# Design review: an antibody Fv against TsaE

The target is TsaE from Gammaproteobacteria, a protein involved in making the tRNA modification threonylcarbamoyladenosine. The site combines an acidic, tyrosine-bearing helical stretch with a neighbouring loop and strand.

Target sequence: MKHEACLKNEGETIRFGMILGESLLGGGRVYIKGSLGAGKTTLCRGVLRTFGFFGAVKSPTFTLIEPYELSSGTIYHFDLYRLTDPDELEYIGLDEYFQHGNLCLVEWPEQAGQKLPAADLEIELILKEKARRIILKPKSSKGEDICNSALNSWLKNRRHSERKTFCEYEES

Starting Fv: VH: QVQLVQSGAEVKKPGASVKVSCKAFGYTFTSYFLHWVRQAPGQGLEWVGWINPNKGKAKYAQKFQGRVTMTRDTSISTAYMELSRLRSDDTAVYYCARLKRRPGRIFLDVWGQGTMVTVSS VL: DIQMTQSPSSVSASVGDRVTIACRASQDIRRRLNWYQQRPGKAPQLLIYAASNLESGVPSRFSGSGSGTDFTLTINSLQPEDFATYYCQQSYGIQATFGGGTKLEIK

A model of the two together, with the target as the first chain:
Amino acid sequence: MKHEACLKNEGETIRFGMILGESLLGGGRVYIKGSLGAGKTTLCRGVLRTFGFFGAVKSPTFTLIEPYELSSGTIYHFDLYRLTDPDELEYIGLDEYFQHGNLCLVEWPEQAGQKLPAADLEIELILKEKARRIILKPKSSKGEDICNSALNSWLKNRRHSERKTFCEYEES
Amino acid sequence: QVQLVQSGAEVKKPGASVKVSCKAFGYTFTSYFLHWVRQAPGQGLEWVGWINPNKGKAKYAQKFQGRVTMTRDTSISTAYMELSRLRSDDTAVYYCARLKRRPGRIFLDVWGQGTMVTVSS
Amino acid sequence: DIQMTQSPSSVSASVGDRVTIACRASQDIRRRLNWYQQRPGKAPQLLIYAASNLESGVPSRFSGSGSGTDFTLTINSLQPEDFATYYCQQSYGIQATFGGGTKLEIK
């Protein structure tokens, strides 16, 4: 199965995030890569909507972490873009956030070097003019379940004309 | 009972160095970062830096770069702050304080009693 | 760097009064703001964390509010032990930056 989809606009990125969030109600470690402006925070906003948060979601670039302690579950949203010293992760108590049952959404995970634990799911967002190519890379058995559930739901919930699996400008 | 106990008052001449100690009791010393904060007479609180006692790495406020060194001895649960090339405006009470972490909520929950450092000719 | 500005620098008040102390951050710090009380000759003590959460043992007459750049500490019905200096401190970054302090004096 190809683990990818085309997100035509911001609305589709949010909708994919909401679908992904349904597969994440049991927690997980989701690491999200992509260039600045690729839609990482928009995807996270969708996930948080599924957990019942409808407020403004801004990337926690300076705080490195923003907690969401909701009745539906606990989510930690990370943005490691400005991280220049991995010891900053120890300062905020990184190990406490990755405990069993928590959902960790990590933007710019590559900035942490070896300080992050293994992911359940890695996601890459690739900017394609007006659209985004989203690639899901499961890294654990839990990640496989999340990935398959989300992609199956995404395809099930689309109209016939919207069932493209590749962005128009994709390179093969 | 969680407690931070600091070394006694020091009187130094300009150009000298001072080393203040902060001994931890009642908790796992290496599990919490320690901040150093100073207060000149009649003045407010000024951040000096912090140390990660687990790894010994420290970060310093820009004002103190090149003059401050923070170290620790994990075998006796003690942190140290050394300030060199002392000036009269380094006269202050120096506090150590423990960083408490909760998800997204970080604060200094336990403070030492303070160490008065007086720099005078 | 994040700058923290407190106002007023001092307040004269009587037992039973209501006092409000302001703290302003130079940028949006969300709710990452702590308040400390320092009695004369003593080390600071944590009063409020994350803008509005009272530390264990802090009387309910103390309250904190605000988010973004503007924060307020309110003391309802002042008691004799409340005459102290109050400091705000941002916890948004990994450096601890304090406001200049507000000295609360008995009138």
């Amino acid at each position: 199965m190809k683990h990818e989809a085309c997100l035509k606009n911001e609305g589709e990125t949010i909708r994919f995030g909401m679908i992904l969030g349904e597969s994440l109600l049991g927690g997980g470690r989701v690491y999200i890569k992509g260039s600045l402006g690729a839609g990482k925070t928009t995807l996270c906003r969708g996930v948080l909507r599924t957990f019942g948060f409808f407020g403004a979601v801004k990337s926690p670039t300076f705080t490195l972490i923003e907690p969401y302690e909701l009745s539906s579950g606990t989510i930690y949203h990370f943005d490691l873009y400005r991280l220049t010293d991995p010891d900053e992760l120890e300062y905020i108590g990184l190990d406490e956030y990755f405990q069993h049952g928590n959902l960790c959404l990590v933007e710019w995970p590559e900035q942490a070097g070896q300080k992050l634990p293994a992911a359940d799911l890695e996601i890459e967002l690739i900017l394609k003019e007006k659209a985004r190519r989203i690639i899901l890379k499961p890294k654990s058995s839990k990640g496989e379940d999340i990935c398959n559930s989300a992609l199956n739901s995404w395809l099930k919930n689309r109209r016939h004309s919207e069932r493209k699996t590749f962005c128009e400008y994709e390179e093969s | 009972q969680v407690q931070l106990v600091q070394s006694g008052a020091e009187v130094k001449k300009p150009g000298a160095s001072v080393k203040v100690s902060c001994k931890a009791f009642g908790y796992t010393f290496t599990s919490y970062f320690l901040h150093w904060v100073r207060q000149a007479p009649g003045q407010g609180l000024e951040w000096v830096g912090w140390i990660n006692p687990n790894k010994g790495k420290a970060k310093y406020a820009q004002k103190f770069q090149g003059r401050v060194t923070m170290t620790r001895d994990t075998s006796i649960s003690t942190a140290y702050m050394e300030l060199s090339r002392l000036r009269s405006d380094d006269t202050a009470v120096y506090y150590c304080a423990r960083l408490k972490r909760r998800p997204g909520r970080i604060f200094l929950d336990v403070w030492g009693q303070g160490t008065m450092v007086t720099v005078s000719s | 760097d994040i700058q923290m500005t407190q106002s007023p620098s001092s307040v004269s008040a009587s037992v039973g009064d209501r006092v409000t102390i302001a703290c302003r951050a130079s940028q949006d710090i969300r709710r990452r703001l702590n308040w400390y009380q320092q009695r004369p000759g003593k080390a600071p003590q944590l009063l409020i964390y994350a803008a509005s959460n009272l530390e264990s043992g802090v009387p309910s007459r103390f309250s904190g509010s605000g988010s973004g750049t503007d924060f307020t500490l309110t003391i309802n019905s002042l008691q004799p032990e409340d005459f102290a200096t109050y400091y705000c401190q941002q916890s948004y970054g990994i450096q601890a930056t304090f406001g200049g302090g507000t000295k609360l004096e008995i009138k």

Numbering runs sequentially along each chain, not by an antibody scheme, and binder residues are marked heavy or light. All structures and binding outcomes here are computational estimates, and none has been measured.

In the starting model, heavy Phe33, His35, Trp50, Leu99 and Ile106 gather around target Tyr91, together with light Ile94. Lysines in CDR-H2 meet target Asp85, Asp87 and Glu90, while CDR-H3 reaches target Glu69 and Tyr97. The light chain covers the target segment from Ser59 to Glu66.

## The Tyr91 pocket and its flank

The first mutant combines heavy Phe33 to Met with light Arg32 to Tyr, and the model says it likely diminishes binding greatly. Heavy Phe33 lies against target Glu90 and Tyr91. Light Arg32 touches target Thr63, hydrogen-bonds to the Ile65 backbone and pairs with Glu66. The mutant has no reliable pose, so its contacts are unknown, and the loss cannot be assigned to either substitution.

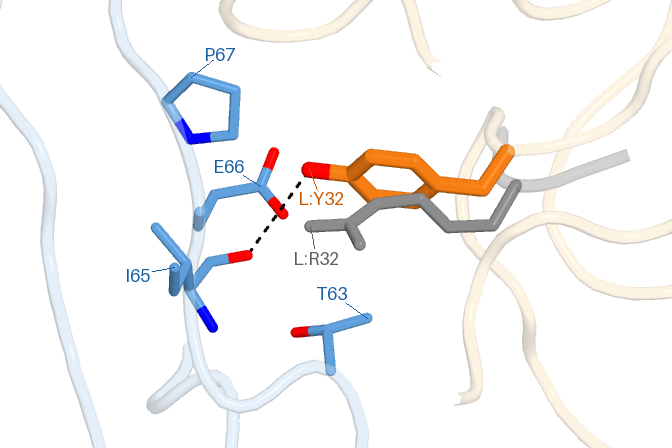
Light Arg32 to Tyr near target Thr63, Ile65 and Glu66, with the old side chain gray, the new one orange and target residues blue. Throughout, dashed lines are the polar contacts of just the one model drawn; some don't hold up in repeat predictions, and the text doesn't count them.

With heavy Leu99 to Phe, the Fv is predicted to bind more loosely. This CDR-H3 leucine rests against target Tyr91, and with phenylalanine the model cannot place the binder with confidence. Both side chains are hydrophobic, so the ring's size or shape is the likely problem.

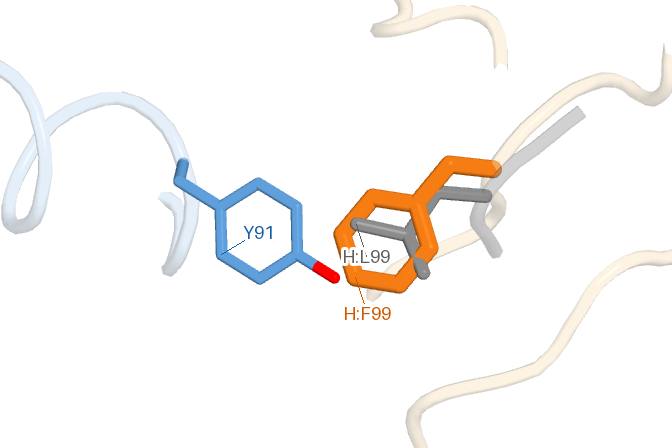
Heavy Leu99 to Phe beside target Tyr91.

For heavy His35 to Arg, the prediction in brief is much worse. The CDR-H1 histidine both presses against target Tyr91 and hydrogen-bonds to it. No dependable complex emerges with arginine, whose length and charge probably suit this enclosed position less well than a compact polar ring.

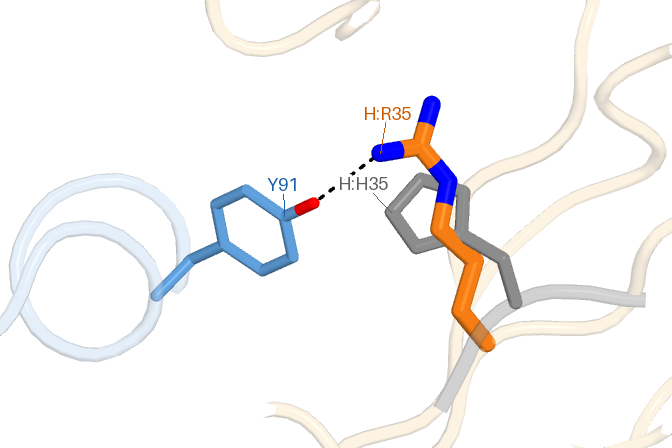
Heavy His35 to Arg beside target Tyr91.

Changing heavy Phe33 to Gly brings a large computed loss in complex formation. Glycine removes the ring that meets target Glu90 and Tyr91, and the binding pose becomes uncertain. This single substitution suggests that the CDR-H1 phenylalanine forms an important wall of the pocket, although added backbone flexibility could also contribute.

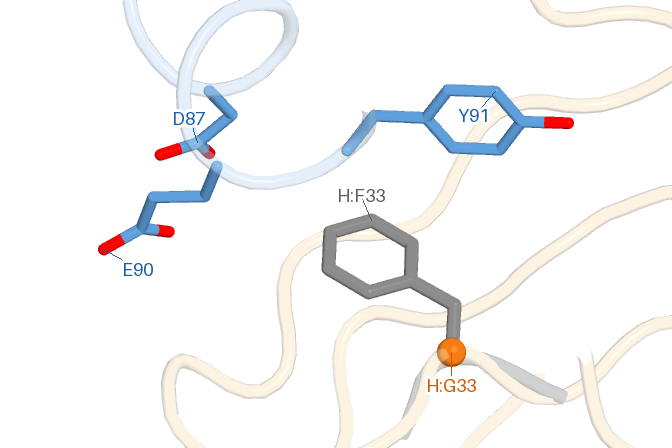
Heavy Phe33 to Gly, laid onto the earlier design's pose, with target Asp87, Glu90 and Tyr91.

## The light-chain loops and CDR-H3

The light Tyr92 to Ser mutant is expected to bind better, and it replaces the starting Fv as the best design so far. In CDR-L3, tyrosine contacts target Phe62 and Thr63, whereas serine reaches only Thr63. Light Arg32 also loses its salt bridge to target Glu66, and light Ile94 its backbone hydrogen bond to target Tyr91. These losses do not explain the gain; perhaps tyrosine is too bulky here.

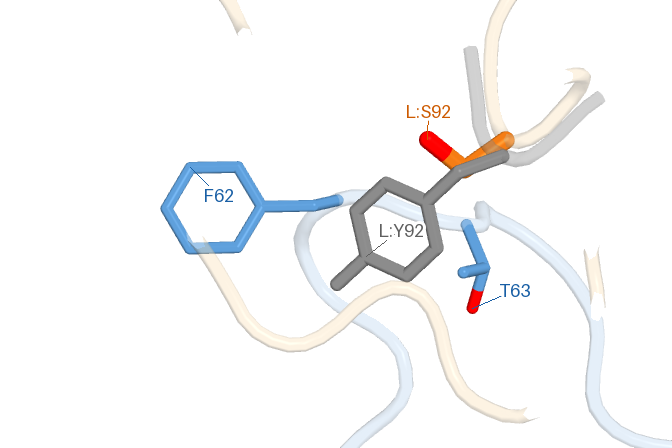
Light Tyr92 to Ser with target Phe62 and Thr63.

According to the model, heavy Arg102 to Trp together with light Arg30 to His likely weakens binding. Heavy residue 102 only grazes the target, at Tyr97 as arginine and at Glu96 and Tyr97 as tryptophan. Light Arg30 hydrogen-bonds to the backbone of target Lys58 and Ser59 and forms a salt bridge with Glu66, while histidine merely rests against Glu66. That makes the light substitution the likelier cause, though neither is tested alone.

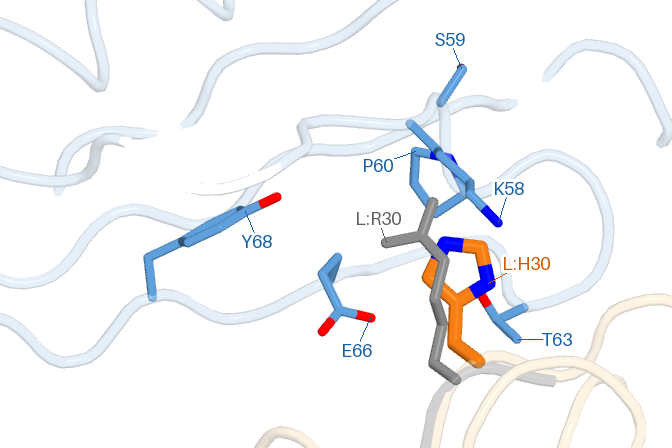
Light Arg30 to His with target Lys58, Ser59 and Glu66.

With heavy Arg101 to Val, modelled binding is far looser. This CDR-H3 arginine hydrogen-bonds to the backbone of target Glu90 and Tyr91 and lies along Ile92 and Gly93. The valine mutant yields no trustworthy pose, plausibly because a short, nonpolar side chain can neither reach those backbone carbonyls nor donate hydrogen bonds to them.

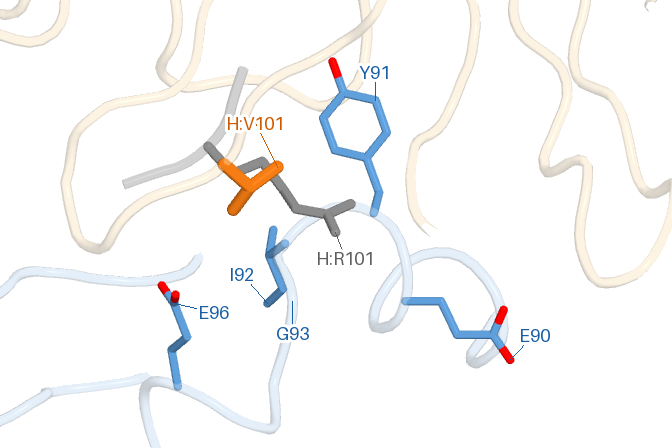
Heavy Arg101 to Val with target Glu90, Tyr91, Ile92 and Gly93.

In a word, the prediction for heavy Leu99 to Gln is worse. Glutamine keeps the packing against target Tyr91 and adds hydrogen bonds to its backbone and side chain. However, the hydrogen bonds from heavy His35 to target Tyr91 and from heavy Arg101 to target Glu90 disappear, as does a salt bridge between light Asp28 and target Lys58. The new polar contacts seem to disrupt a more favourable arrangement.

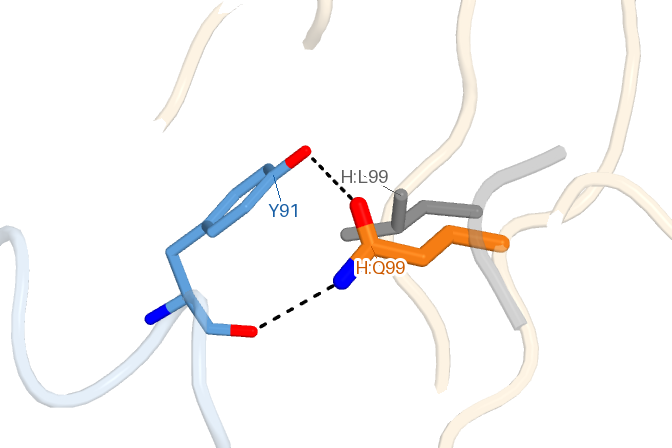
Heavy Leu99 to Gln beside target Tyr91.

For light Asp28 to Trp, the computed consequence is a loss of binding. The CDR-L1 aspartate pairs with target Lys58, whereas tryptophan only brushes Thr63. Light Arg32 gains some packing against target Ile65, apparently too little to offset trading a charge pair for a large, mostly unused ring.

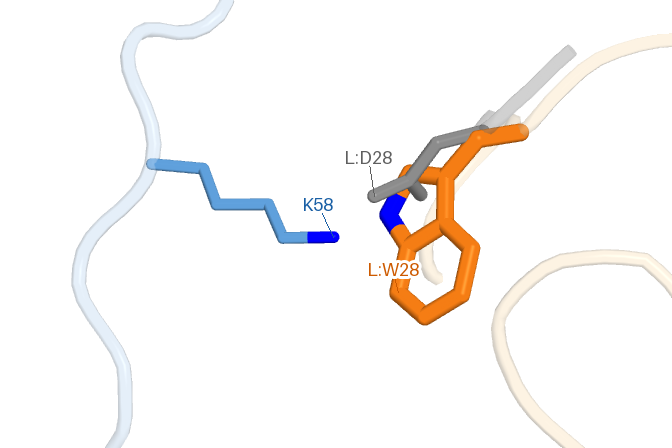
Light Asp28 to Trp beside target Lys58.

The heavy Gly104 to Tyr mutant is predicted to bind about the same and is not kept. Tyrosine preserves the backbone hydrogen bond to target Tyr97, lies against Pro67 and Glu69, and hydrogen-bonds to Glu69. Meanwhile, heavy Arg105 loses its salt bridge to target Glu69, heavy Pro103 leaves target Tyr76, and heavy Arg101 loses its bond to target Glu90. Gains and losses within CDR-H3 appear to cancel.

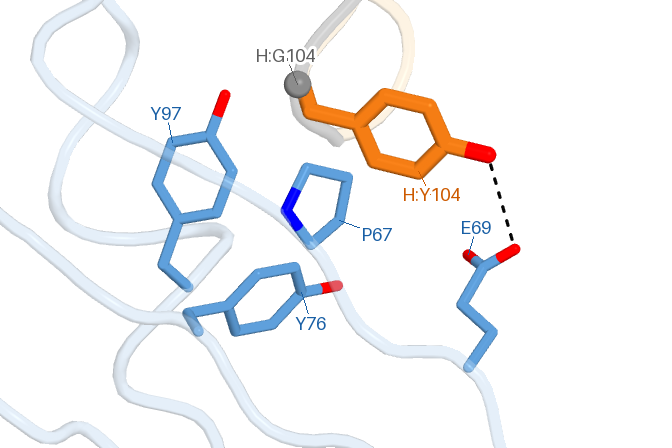
Heavy Gly104 to Tyr with target Pro67, Glu69, Tyr76 and Tyr97.

From what the model says, light Arg32 to His likely has little effect on binding, and arginine stays. Histidine maintains contact with target Thr63 but gives up the hydrogen bond to the Ile65 backbone. In this background, neither that bond nor a full positive charge seems essential at this CDR-L1 position.

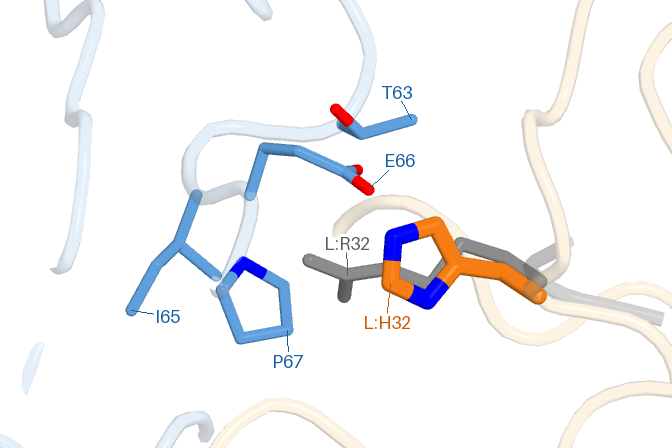
Light Arg32 to His with target Thr63, Ile65 and Glu66.

With light Ser92 to Val, the Fv is predicted to bind more tightly, and valine is carried forward. It keeps the contact with target Thr63 and recovers the one with Phe62, although heavy Lys57 loses its salt bridge to target Asp85. A compact hydrophobic side chain may supply the packing that serine lacks without the bulk of tyrosine.

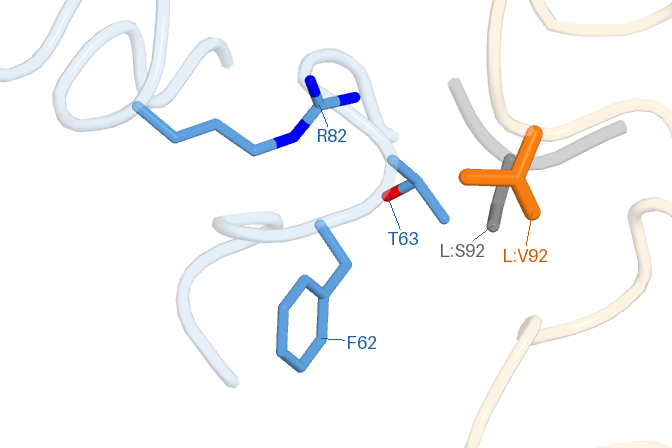
Light Ser92 to Val with target Phe62, Thr63 and Arg82.

## The central helical stretch and adjacent strand

For heavy His35 to Tyr combined with heavy Arg101 to Lys, the computed verdict is much worse. Before the change, the histidine hydrogen-bonds to target Tyr91, and the arginine bonds to the Glu90 backbone while covering Ile92 and Gly93. Afterwards, the model finds no convincing pose. Tyrosine may crowd the pocket, and lysine lacks arginine's broad hydrogen-bonding group, but their effects cannot be separated.

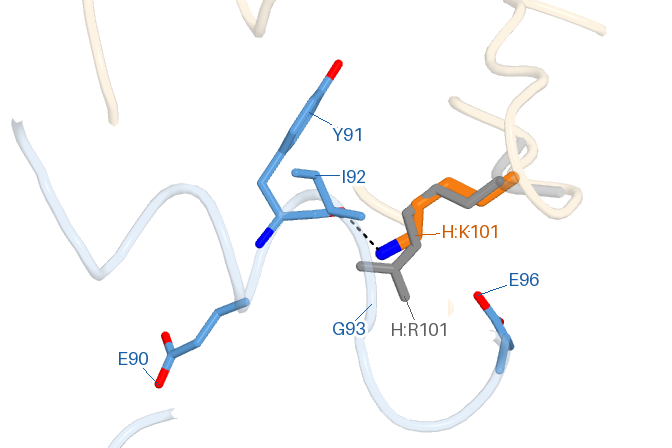
Heavy Arg101 to Lys with target Glu90, Ile92 and Gly93.

Heavy Leu99 to Phe, now in the light Val92 background, produces a predicted loss of binding. This time the contacts can be read, and phenylalanine meets target Tyr91 as leucine does. Heavy Pro103 gains contact with target Glu96, but heavy Gly104, Arg105 and Ile106 lose their respective interactions with target Tyr97, Glu69 and Ile92. The larger ring probably displaces the rest of CDR-H3.

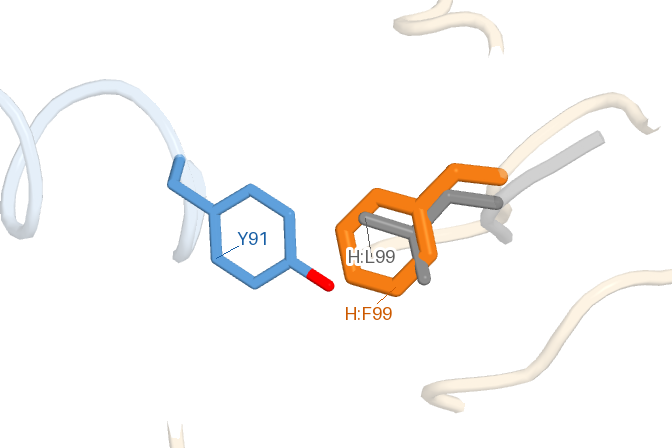
Heavy Leu99 to Phe next to target Tyr91.

The mutant pairing heavy Arg105 to Lys with light Arg32 to Tyr is expected to bind better, and both substitutions enter the best design so far. Lysine preserves the salt bridge to target Glu69. Tyrosine retains the packing against target Thr63 and the hydrogen bond to the Ile65 backbone, though not arginine's bond to the Thr63 backbone. Heavy Pro103 also picks up target Glu96. These modest shifts do not clearly explain the gain, and neither substitution can take sole credit.

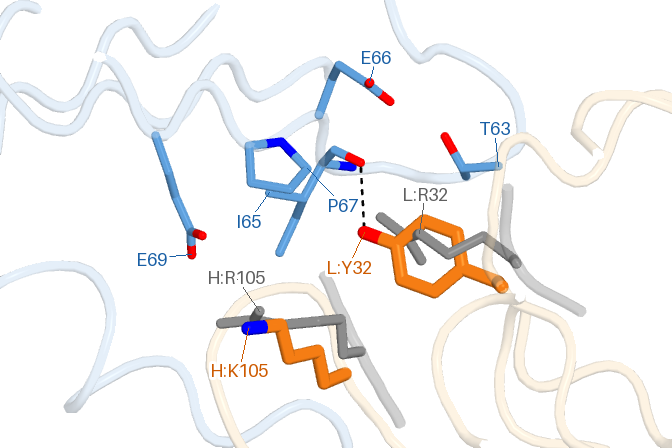
Light Arg32 to Tyr and heavy Arg105 to Lys with target Thr63, Ile65, Glu66 and Glu69.

## The CDR-H2 rim

By the model's estimate, heavy Lys55 to Glu likely leaves binding about unchanged, and it is not adopted. Lysine forms a salt bridge with target Glu90 but sits near the positive Lys115. Glutamate removes that repulsion, loses the bridge and brings its own charge close to Glu90. With neighbours of both signs, neither charge seems to have a clear advantage.

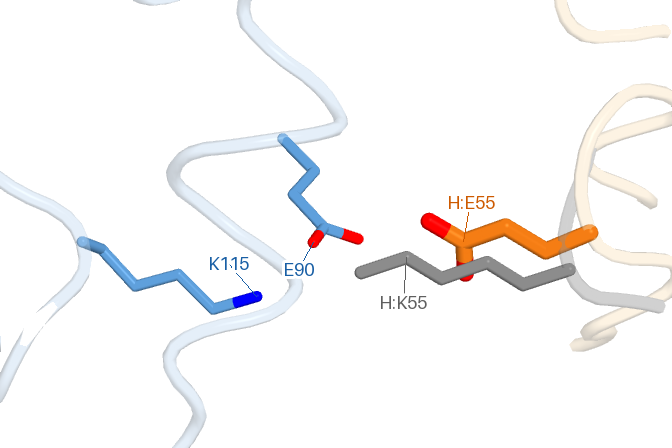
Heavy Lys55 to Glu with target Glu90 and Lys115.

With heavy Lys59 to Asn, predicted binding is much like that of the best design so far, so lysine stays. The salt bridge to target Asp85 disappears, and asparagine makes no lasting contact in its place. That charge pair may contribute little because water competes for it at the rim.

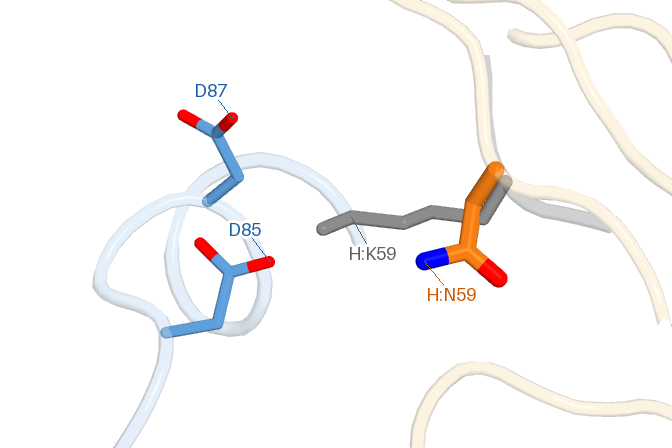
Heavy Lys59 to Asn with target Asp85 and Asp87.

## The whole interface

The best design overall carries heavy Arg105 to Lys, light Arg32 to Tyr and light Tyr92 to Val, the last reached through serine. It is predicted to bind far better than the starting Fv, and its interface is modelled with confidence.

Final Fv: VH: QVQLVQSGAEVKKPGASVKVSCKAFGYTFTSYFLHWVRQAPGQGLEWVGWINPNKGKAKYAQKFQGRVTMTRDTSISTAYMELSRLRSDDTAVYYCARLKRRPGKIFLDVWGQGTMVTVSS VL: DIQMTQSPSSVSASVGDRVTIACRASQDIRRYLNWYQQRPGKAPQLLIYAASNLESGVPSRFSGSGSGTDFTLTINSLQPEDFATYYCQQSVGIQATFGGGTKLEIK

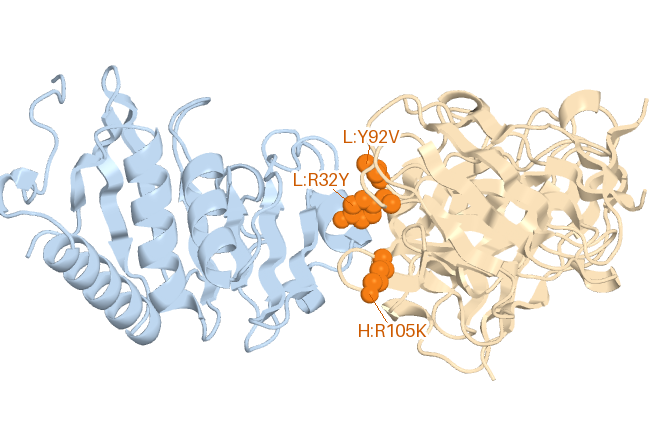
The final complex, with the target pale blue, the binder pale orange and side chains that differ from the start as orange spheres.

The predictions favor a closely fitted pocket around target Tyr91, with an aromatic ring at heavy 33, a compact hydrogen-bonding histidine at heavy 35 and leucine at heavy 99. Heavy Trp50 and light Ile94 complete the pocket but are untested. Beside it, they favor arginine at heavy 101, which reaches the backbone of target Glu90.

On the light chain, the clearest preference is a small hydrophobic side chain at position 92, against target Phe62 and Thr63. Light Arg30 looks worth keeping, as does light Asp28, although its salt bridge is not among the final contacts. Light Tyr32 and heavy Lys105 are supported only as a pair. Heavy 55, 59 and 104 each tolerate the one alternative tried.

The predictions argue against adding bulk or charge within the Tyr91 pocket, making heavy 99 polar, stripping the ring from heavy 33 or shortening heavy 101. They also discourage adding contacts at one position when the price is the fit of the neighbouring CDR-H3 residues.